Q: What surface does this minibinder cover on its target, a bacterial YopX protein domain-containing protein?

Target: MDSNKKEQLKSWMGDKEFLLLNIDEMNEQQINVLYDWGLKMFGLGQYIVADIDDVKLDGRLIILDDGTYWEVDEFDIYTSNMWSFTDKVVVIDDEMYKLDDMEKVSVSQTYF

Starting binder: SPEAELTAALKDELRSFILDNLKVLAAYRKLLPDDAEFVAAWIRYTENVKDIGHKYLASDSAEEVLEGIRQAKEELARIEAVLERALRRARRRQ

Predicted structure:
Amino acid sequence: MDSNKKEQLKSWMGDKEFLLLNIDEMNEQQINVLYDWGLKMFGLGQYIVADIDDVKLDGRLIILDDGTYWEVDEFDIYTSNMWSFTDKVVVIDDEMYKLDDMEKVSVSQTYF
Amino acid sequence: SPEAELTAALKDELRSFILDNLKVLAAYRKLLPDDAEFVAAWIRYTENVKDIGHKYLASDSAEEVLEGIRQAKEELARIEAVLERALRRARRRQ
């Protein structure tokens, strides 16, 4: 039900952000989309919020300020080669989003 | 086999077509960082050609890879129309 989803969203983000985003005025479809996104962020525990520390190998490797390393899909390297130090990103599952314009690249975590 | 060699050659063509055009369009993305129509088209283009590449580079059928090349050309034509409009807007600001 919409009220349960709105209450869960409020719990996840807090009262201030809930009111700022005007979620009480959203219709059921909007709430379902936002709730499903929130499930990915909070329910699966599979997200990272970080700043880019470096982009190497012409966009193929992204190093985040939390020390994680991410290899970029070959078809996305011309997107990520435009990304730079201090760009803020969110990694959800196998997708990295640059928050200032919502460009995204497919990634897999790599280790050294 | 001759069919396997043809399919591999067509896959090389599909991959190169996608990557070469991504490189060129990315250069225009840098030149037009604030053109909202072109930025939106760039995001759609990269998703669509990535999907095309992953789908058809996994195929063992030369006919299917040829369809991938056709679809990639259609995607290019769509974003080229958007790019042309964006370049006209940029010239008018001179």

A: It covers a helical patch bearing the target's Phe75, Tyr78 and Met82, bordered by acidic residues and a strand carrying Glu103 and Lys104. The binder's first two helices supply the contacts. All structures and outcomes here are model predictions, so experiments might show something different.

Q: The binder's Lys30 touches target Met82, Trp42 meets target Tyr78, Met82 and Glu103, and Lys50 meets target Phe75, Asp76 and Ser106. Does p.Lys30Arg/p.Trp42Asn/p.Lys50Leu compromise binding relative to the start?

A: Yes, it is predicted to. No reliable placement emerges, and this step alone cannot divide the blame.

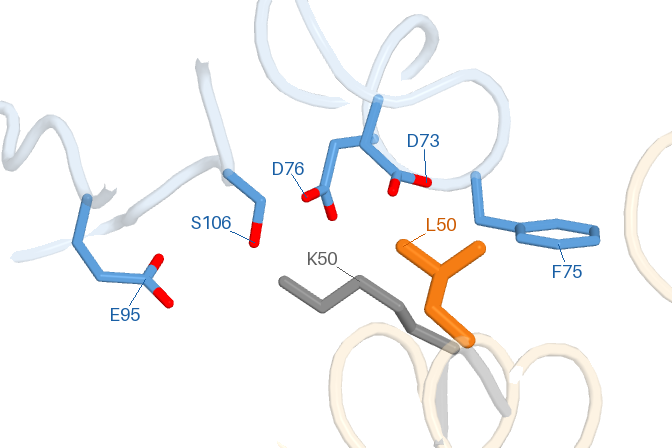
p.Lys50Leu overlaid on the earlier pose (old side chain gray, new orange), with target Phe75, Asp76 and Ser106 in blue. The close-ups each come from a single predicted structure, whose polar contacts are dashed; the text goes by what most predictions agree on, which may be fewer bonds.

Q: Gly53, in binder helix 2, just grazes target Phe75. Would p.Gly53Val make the binder better?

A: Probably not; it looks worse. The binder's position becomes uncertain, perhaps because valine crowds the space that ring occupies.

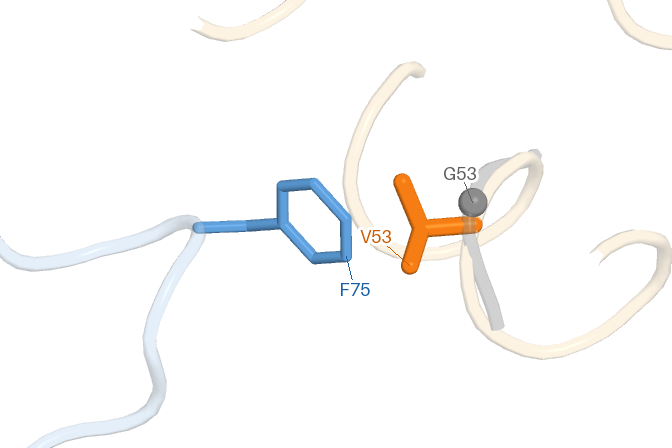
p.Gly53Val overlaid on the earlier pose, beside target Phe75.

Q: Binder Lys50 lies against target Phe75, forms a salt bridge with Asp76 and hydrogen-bonds to Ser106. Tell me whether p.Lys50Ile affects binding.

A: It seems to: predicted binding weakens, without a dependable pose. Isoleucine, like leucine earlier, cannot make either polar interaction, which may explain the loss.

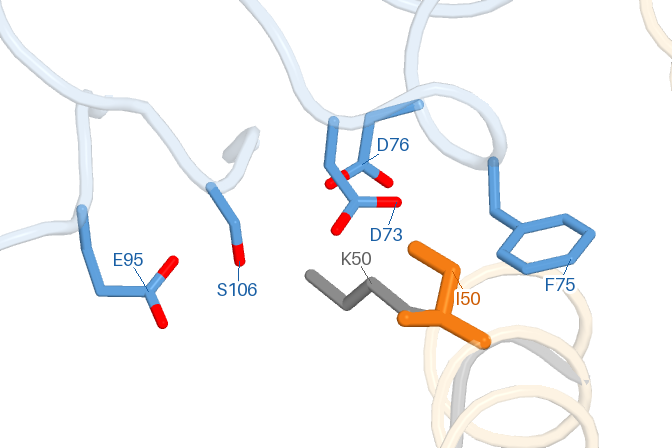
p.Lys50Ile overlaid on the earlier pose, near target Phe75, Asp76 and Ser106.

Q: In binder helix 1, Arg15 pairs with target Glu74, and both it and Leu19 touch target Phe75. Does p.Arg15Lys/p.Leu19Met compromise binding?

A: No, it's a predicted improvement and becomes the running best. Lys15 keeps the salt bridge but leaves target Phe75, while Met19 reaches both Phe75 and Tyr78. Binder Leu22 loses touch with the latter ring. Flexible methionine may suit this aromatic patch, though neither mutation is tested alone.

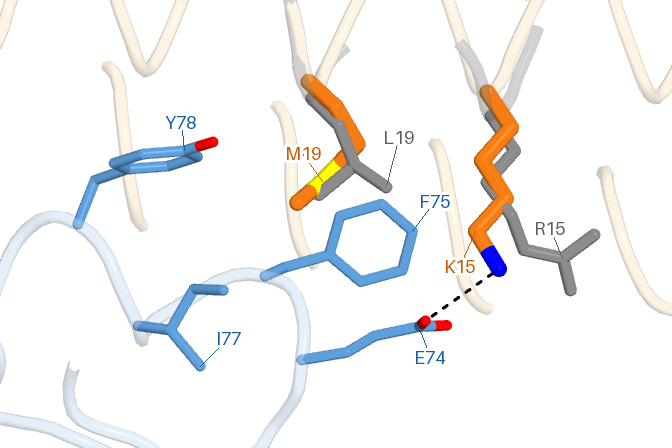
p.Arg15Lys/p.Leu19Met with target Glu74, Phe75 and Tyr78.

Q: Ala9, in binder helix 1, has no lasting target contact. Would p.Ala9Arg improve on the running best?

A: Probably not; it looks far worse. The docking is unresolved, and the contacts don't explain why.

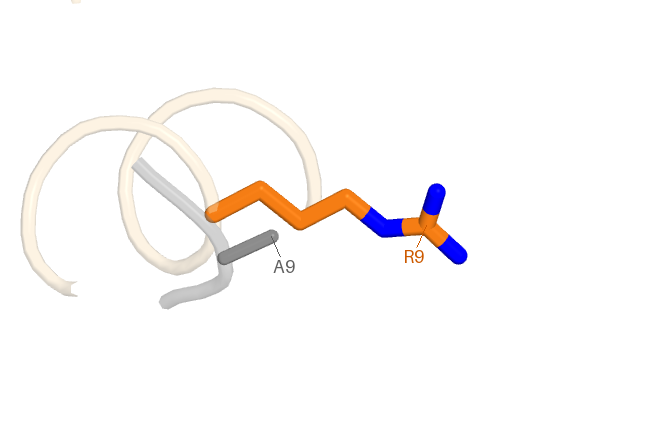
p.Ala9Arg, with no target residue close enough to draw.

Q: Binder Ile18 and His54 both touch target Phe75, and the histidine hydrogen-bonds to target Asp73. Tell me whether p.Ile18Glu/p.His54Gln affects binding.

A: It seems to: modelled binding weakens sharply, leaving no trustworthy arrangement. A negative charge probably sits badly beside a hydrophobic ring on an acidic surface, though losing the histidine could also matter.

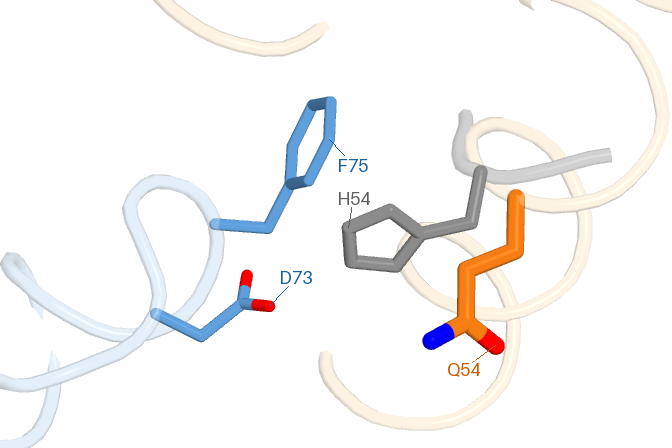
p.His54Gln overlaid on the earlier pose, with target Asp73 and Phe75.

Q: Lys30, in binder helix 1, rests against target Met82. Does p.Lys30Met compromise binding?

A: Yes, severely, in the prediction. The new contacts are uncertain. Methionine could still offer hydrophobic packing, so the cost may lie in removing positive charge near an acidic target.

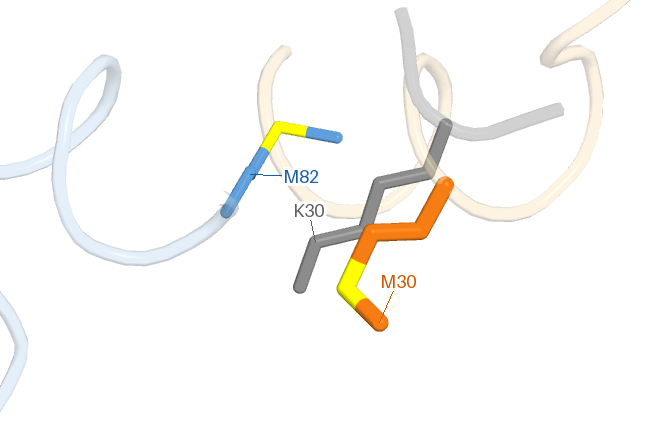
p.Lys30Met beside target Met82.

Q: Binder Met19 touches target Phe75 and Tyr78, Ile43 touches target Glu103, and Leu57 touches target Phe75. Would p.Met19Arg/p.Ile43Val/p.Leu57Phe make the binder better?

A: Probably not; it looks much worse, with no clear binding mode. Arginine's charge or phenylalanine's bulk might disrupt the fit around target Phe75, but their effects aren't separated.

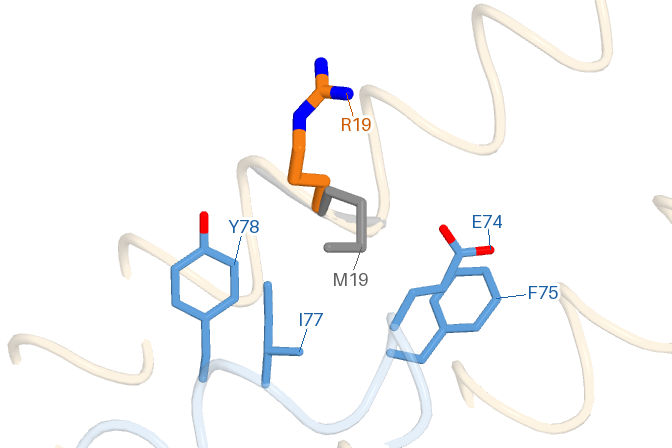
p.Met19Arg overlaid on the earlier pose, near target Phe75 and Tyr78.

Q: Binder Lys15 pairs with target Glu74, and Lys30 meets target Met82. Tell me whether p.Lys15Tyr/p.Lys30Met affects binding.

A: It seems to: predicted binding falls steeply, and the placement is doubtful. Two positive charges disappear, but p.Lys30Met is already very costly alone, so tyrosine's share is unknown.

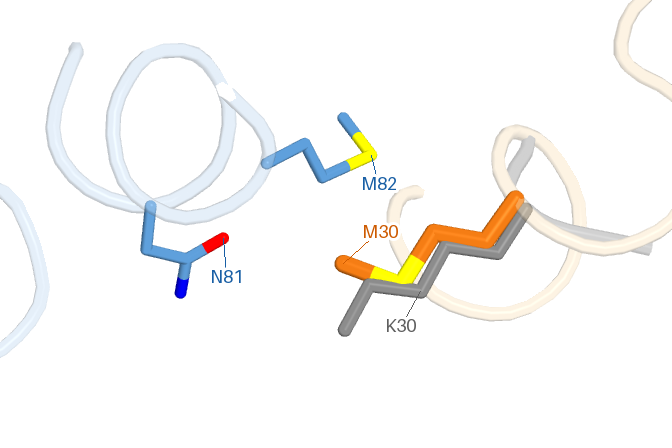
p.Lys30Met overlaid on the earlier pose, with target Asn81 and Met82.

Q: In binder helix 2, Trp42 leans on target Met82 and hydrogen-bonds to Glu103, while binder Glu47 touches target Lys104. Does p.Trp42Tyr/p.Glu47Arg compromise binding?

A: Yes, it is expected to. With no settled pose, the reasons are tentative: tyrosine may not reproduce tryptophan's geometry, and arginine may repel the target's lysine.

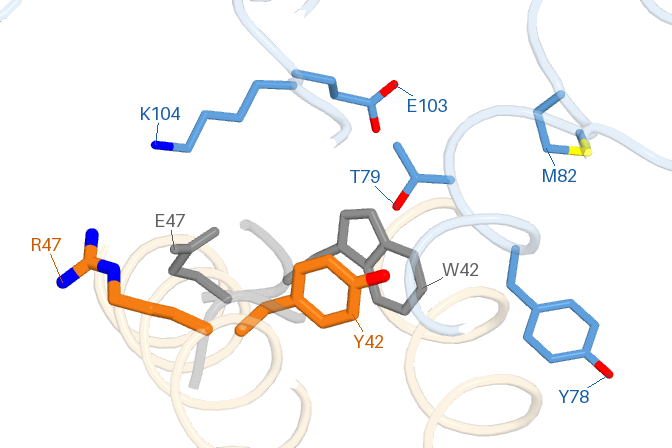
p.Trp42Tyr/p.Glu47Arg with target Met82, Glu103 and Lys104.

Q: Would p.Trp42Asn alone, replacing that same partner of target Met82 and Glu103, make the binder better?

A: Probably not; it looks worse, and the complex is poorly defined. Asparagine and tyrosine can both donate hydrogen bonds, so tryptophan's size and shape probably count.

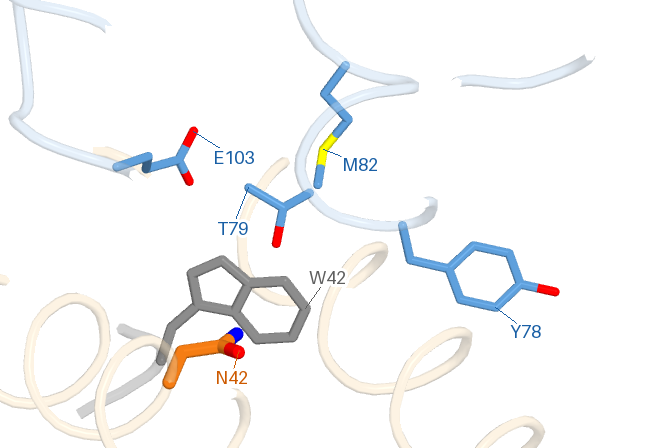
p.Trp42Asn with target Tyr78, Met82 and Glu103.

Q: Binder Lys23 lies against target Tyr78, and Glu47 against target Lys104. Tell me whether p.Lys23Phe/p.Glu47Asp affects binding.

A: It seems to: computed binding weakens greatly. No new contacts can be trusted. Losing another positive charge is a plausible cause, though this step doesn't isolate it.

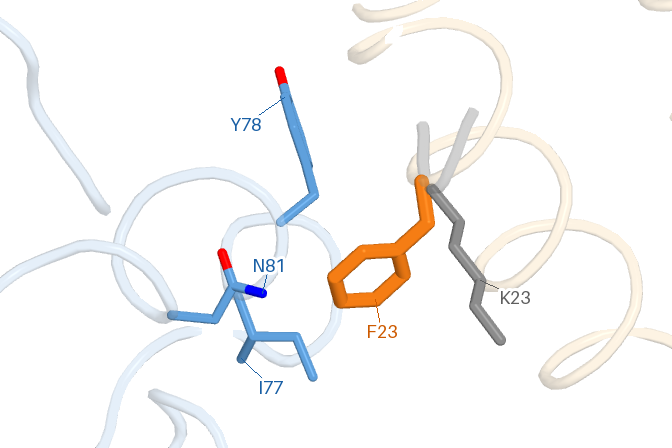
p.Lys23Phe near target Ile77, Tyr78 and Asn81.

Q: Leu31, in binder helix 1, makes no consistent target contact. Does p.Leu31Arg compromise binding?

A: No, it's a large predicted improvement, and it carries forward. Arg31 has no stable partner on the target either, although binder Trp42 gains contact with target Thr79. Longer-range attraction to the acidic surface is possible, but p.Ala9Arg shows that adding charge just anywhere isn't enough.

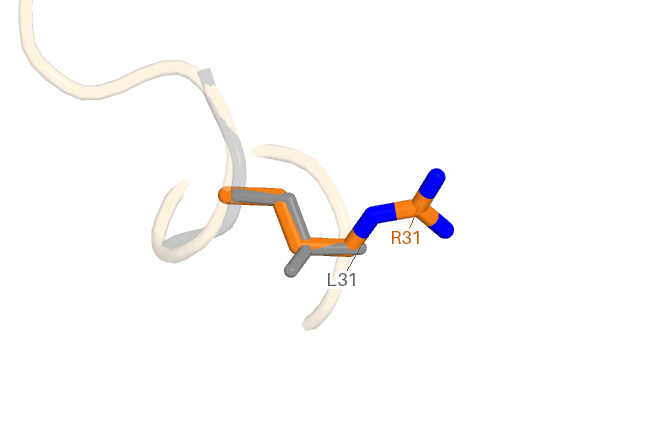
p.Leu31Arg, with no target residue within drawing distance.

Q: Asp12, Asp51 and Leu66, in binder helices 1, 2 and 3 respectively, also lack persistent target contacts. Would p.Asp12Thr/p.Asp51Asn/p.Leu66Ala make the binder better?

A: Probably, yes, and all three join the running best. None gains a regular contact, while binder Met19 and Trp42 lose touch with target Ile77 and Thr79, respectively. Contacts don't explain the gain. Removing two negative charges may ease repulsion, but no single mutation can be credited.

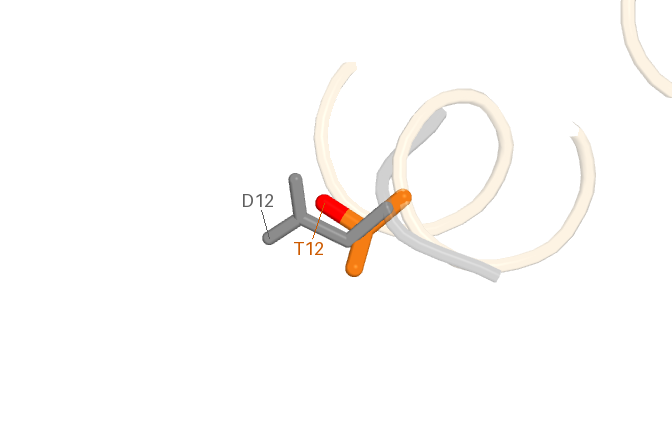
p.Asp12Thr, with no target residue near enough to show.

Q: Binder Ile18 touches target Phe75, and Lys23 touches target Tyr78. Tell me whether p.Ile18Phe/p.Lys23Ile affects binding.

A: It seems to: predicted binding is far weaker. The binder docks differently, with Phe18 on target Met102 and Ile23 against target Leu44, Tyr47 and Ile92. Added bulk or lost charge may disfavor the original arrangement.

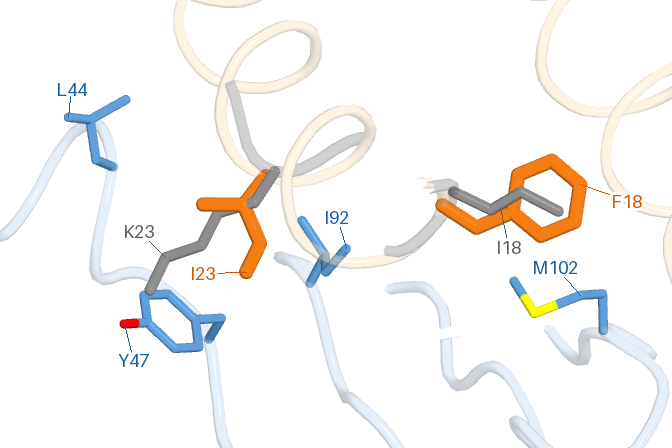
p.Ile18Phe/p.Lys23Ile with the old binder overlaid on the new pose, near target Leu44, Tyr47, Ile92 and Met102.

Q: Leu22, in binder helix 1, now nestles against target Phe75 and Tyr78. Does p.Leu22Lys compromise binding?

A: Yes, according to the prediction. Yet Lys22 still touches target Phe75, hydrogen-bonds to its backbone and forms a salt bridge with Asp76, while binder Met19 regains target Ile77. Partly burying a charge may cost more than those interactions repay.

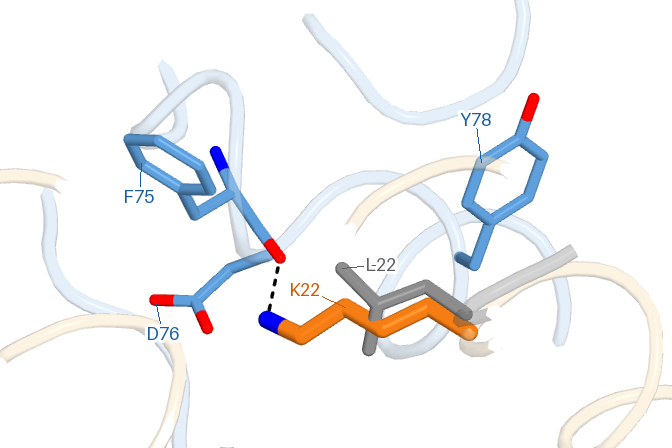
p.Leu22Lys with target Phe75, Asp76 and Tyr78.

Q: Binder Ile43 touches target Glu103, and Glu47 now forms a salt bridge with target Lys104. Would p.Ile43Val/p.Glu47Asp make the binder better?

A: Probably not; it looks about the same and isn't kept. Both shorter side chains preserve those interactions, and binder Trp42 adds packing against target Thr79 and Glu103. This suggests that the accompanying mutations drive the earlier losses involving these two.

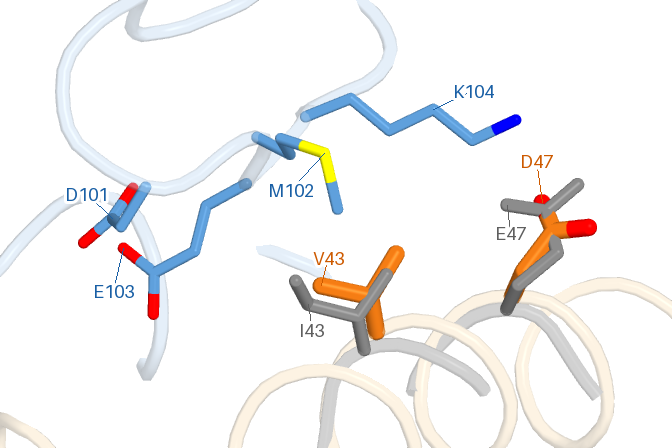
p.Ile43Val/p.Glu47Asp with target Glu103 and Lys104.

Q: Tell me whether p.Leu22Asn, replacing the leucine against target Phe75 and Tyr78, affects binding.

A: It doesn't appear to in the prediction, so leucine stays. Asn22 trades the packing for a hydrogen bond to the backbone of target Phe75, and binder Met19 regains target Ile77. A neutral amide may break even by avoiding lysine's burial cost.

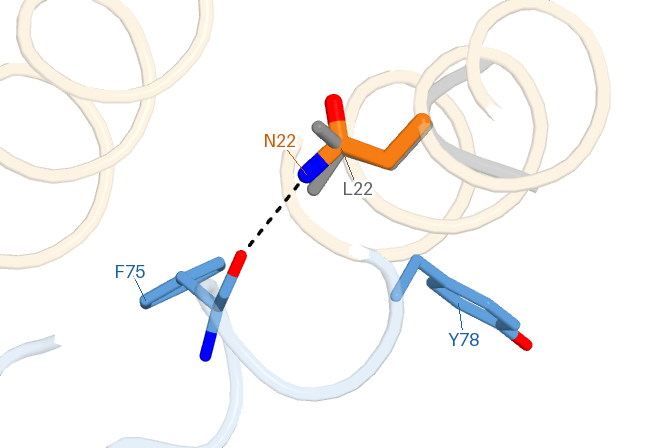
p.Leu22Asn with target Phe75 and Tyr78.

Q: Which design comes out best overall?

A: The one carrying p.Asp12Thr/p.Arg15Lys/p.Leu19Met/p.Leu31Arg/p.Asp51Asn/p.Leu66Ala. It is predicted to bind far better than the start, with a confidently modelled interface.

Final binder: SPEAELTAALKTELKSFIMDNLKVLAAYRKRLPDDAEFVAAWIRYTENVKNIGHKYLASDSAEEVAEGIRQAKEELARIEAVLERALRRARRRQ

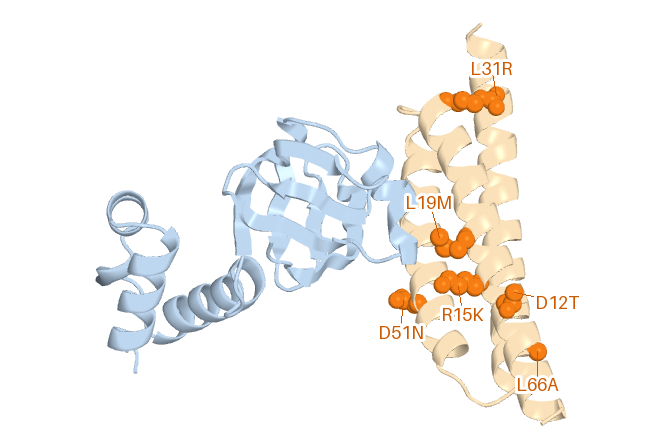
The whole final complex, target pale blue and binder pale orange, with side chains changed from the start as orange spheres.

Q: What does this target want from a binder?

A: The predictions favor a hydrophobic cradle for target Phe75, built from binder Ile18, Met19, Leu22 and Leu57, with Gly53 leaving room. Around it, they favor binder Lys15 for target Glu74, Lys50 for target Asp76 and Ser106, His54 for target Asp73, and Lys23 against target Tyr78. Binder Arg29, Lys30 and the broad Trp42 cover target Met82, with the arginine also pairing with target Asp101 and Glu103, and the tryptophan hydrogen-bonding to the latter.

There is some latitude: binder position 22 tolerates asparagine, and a branched hydrophobic residue at 43 and an acid at 47 can be shortened together. Outside the contacts, the predictions favor Arg31 and the combination of Thr12, Asn51 and Ala66, possibly through charge complementarity. They argue against swapping interface lysines for hydrophobic residues, shrinking binder Trp42, pushing bulk or charge into the cradle, and placing arginine at binder position 9.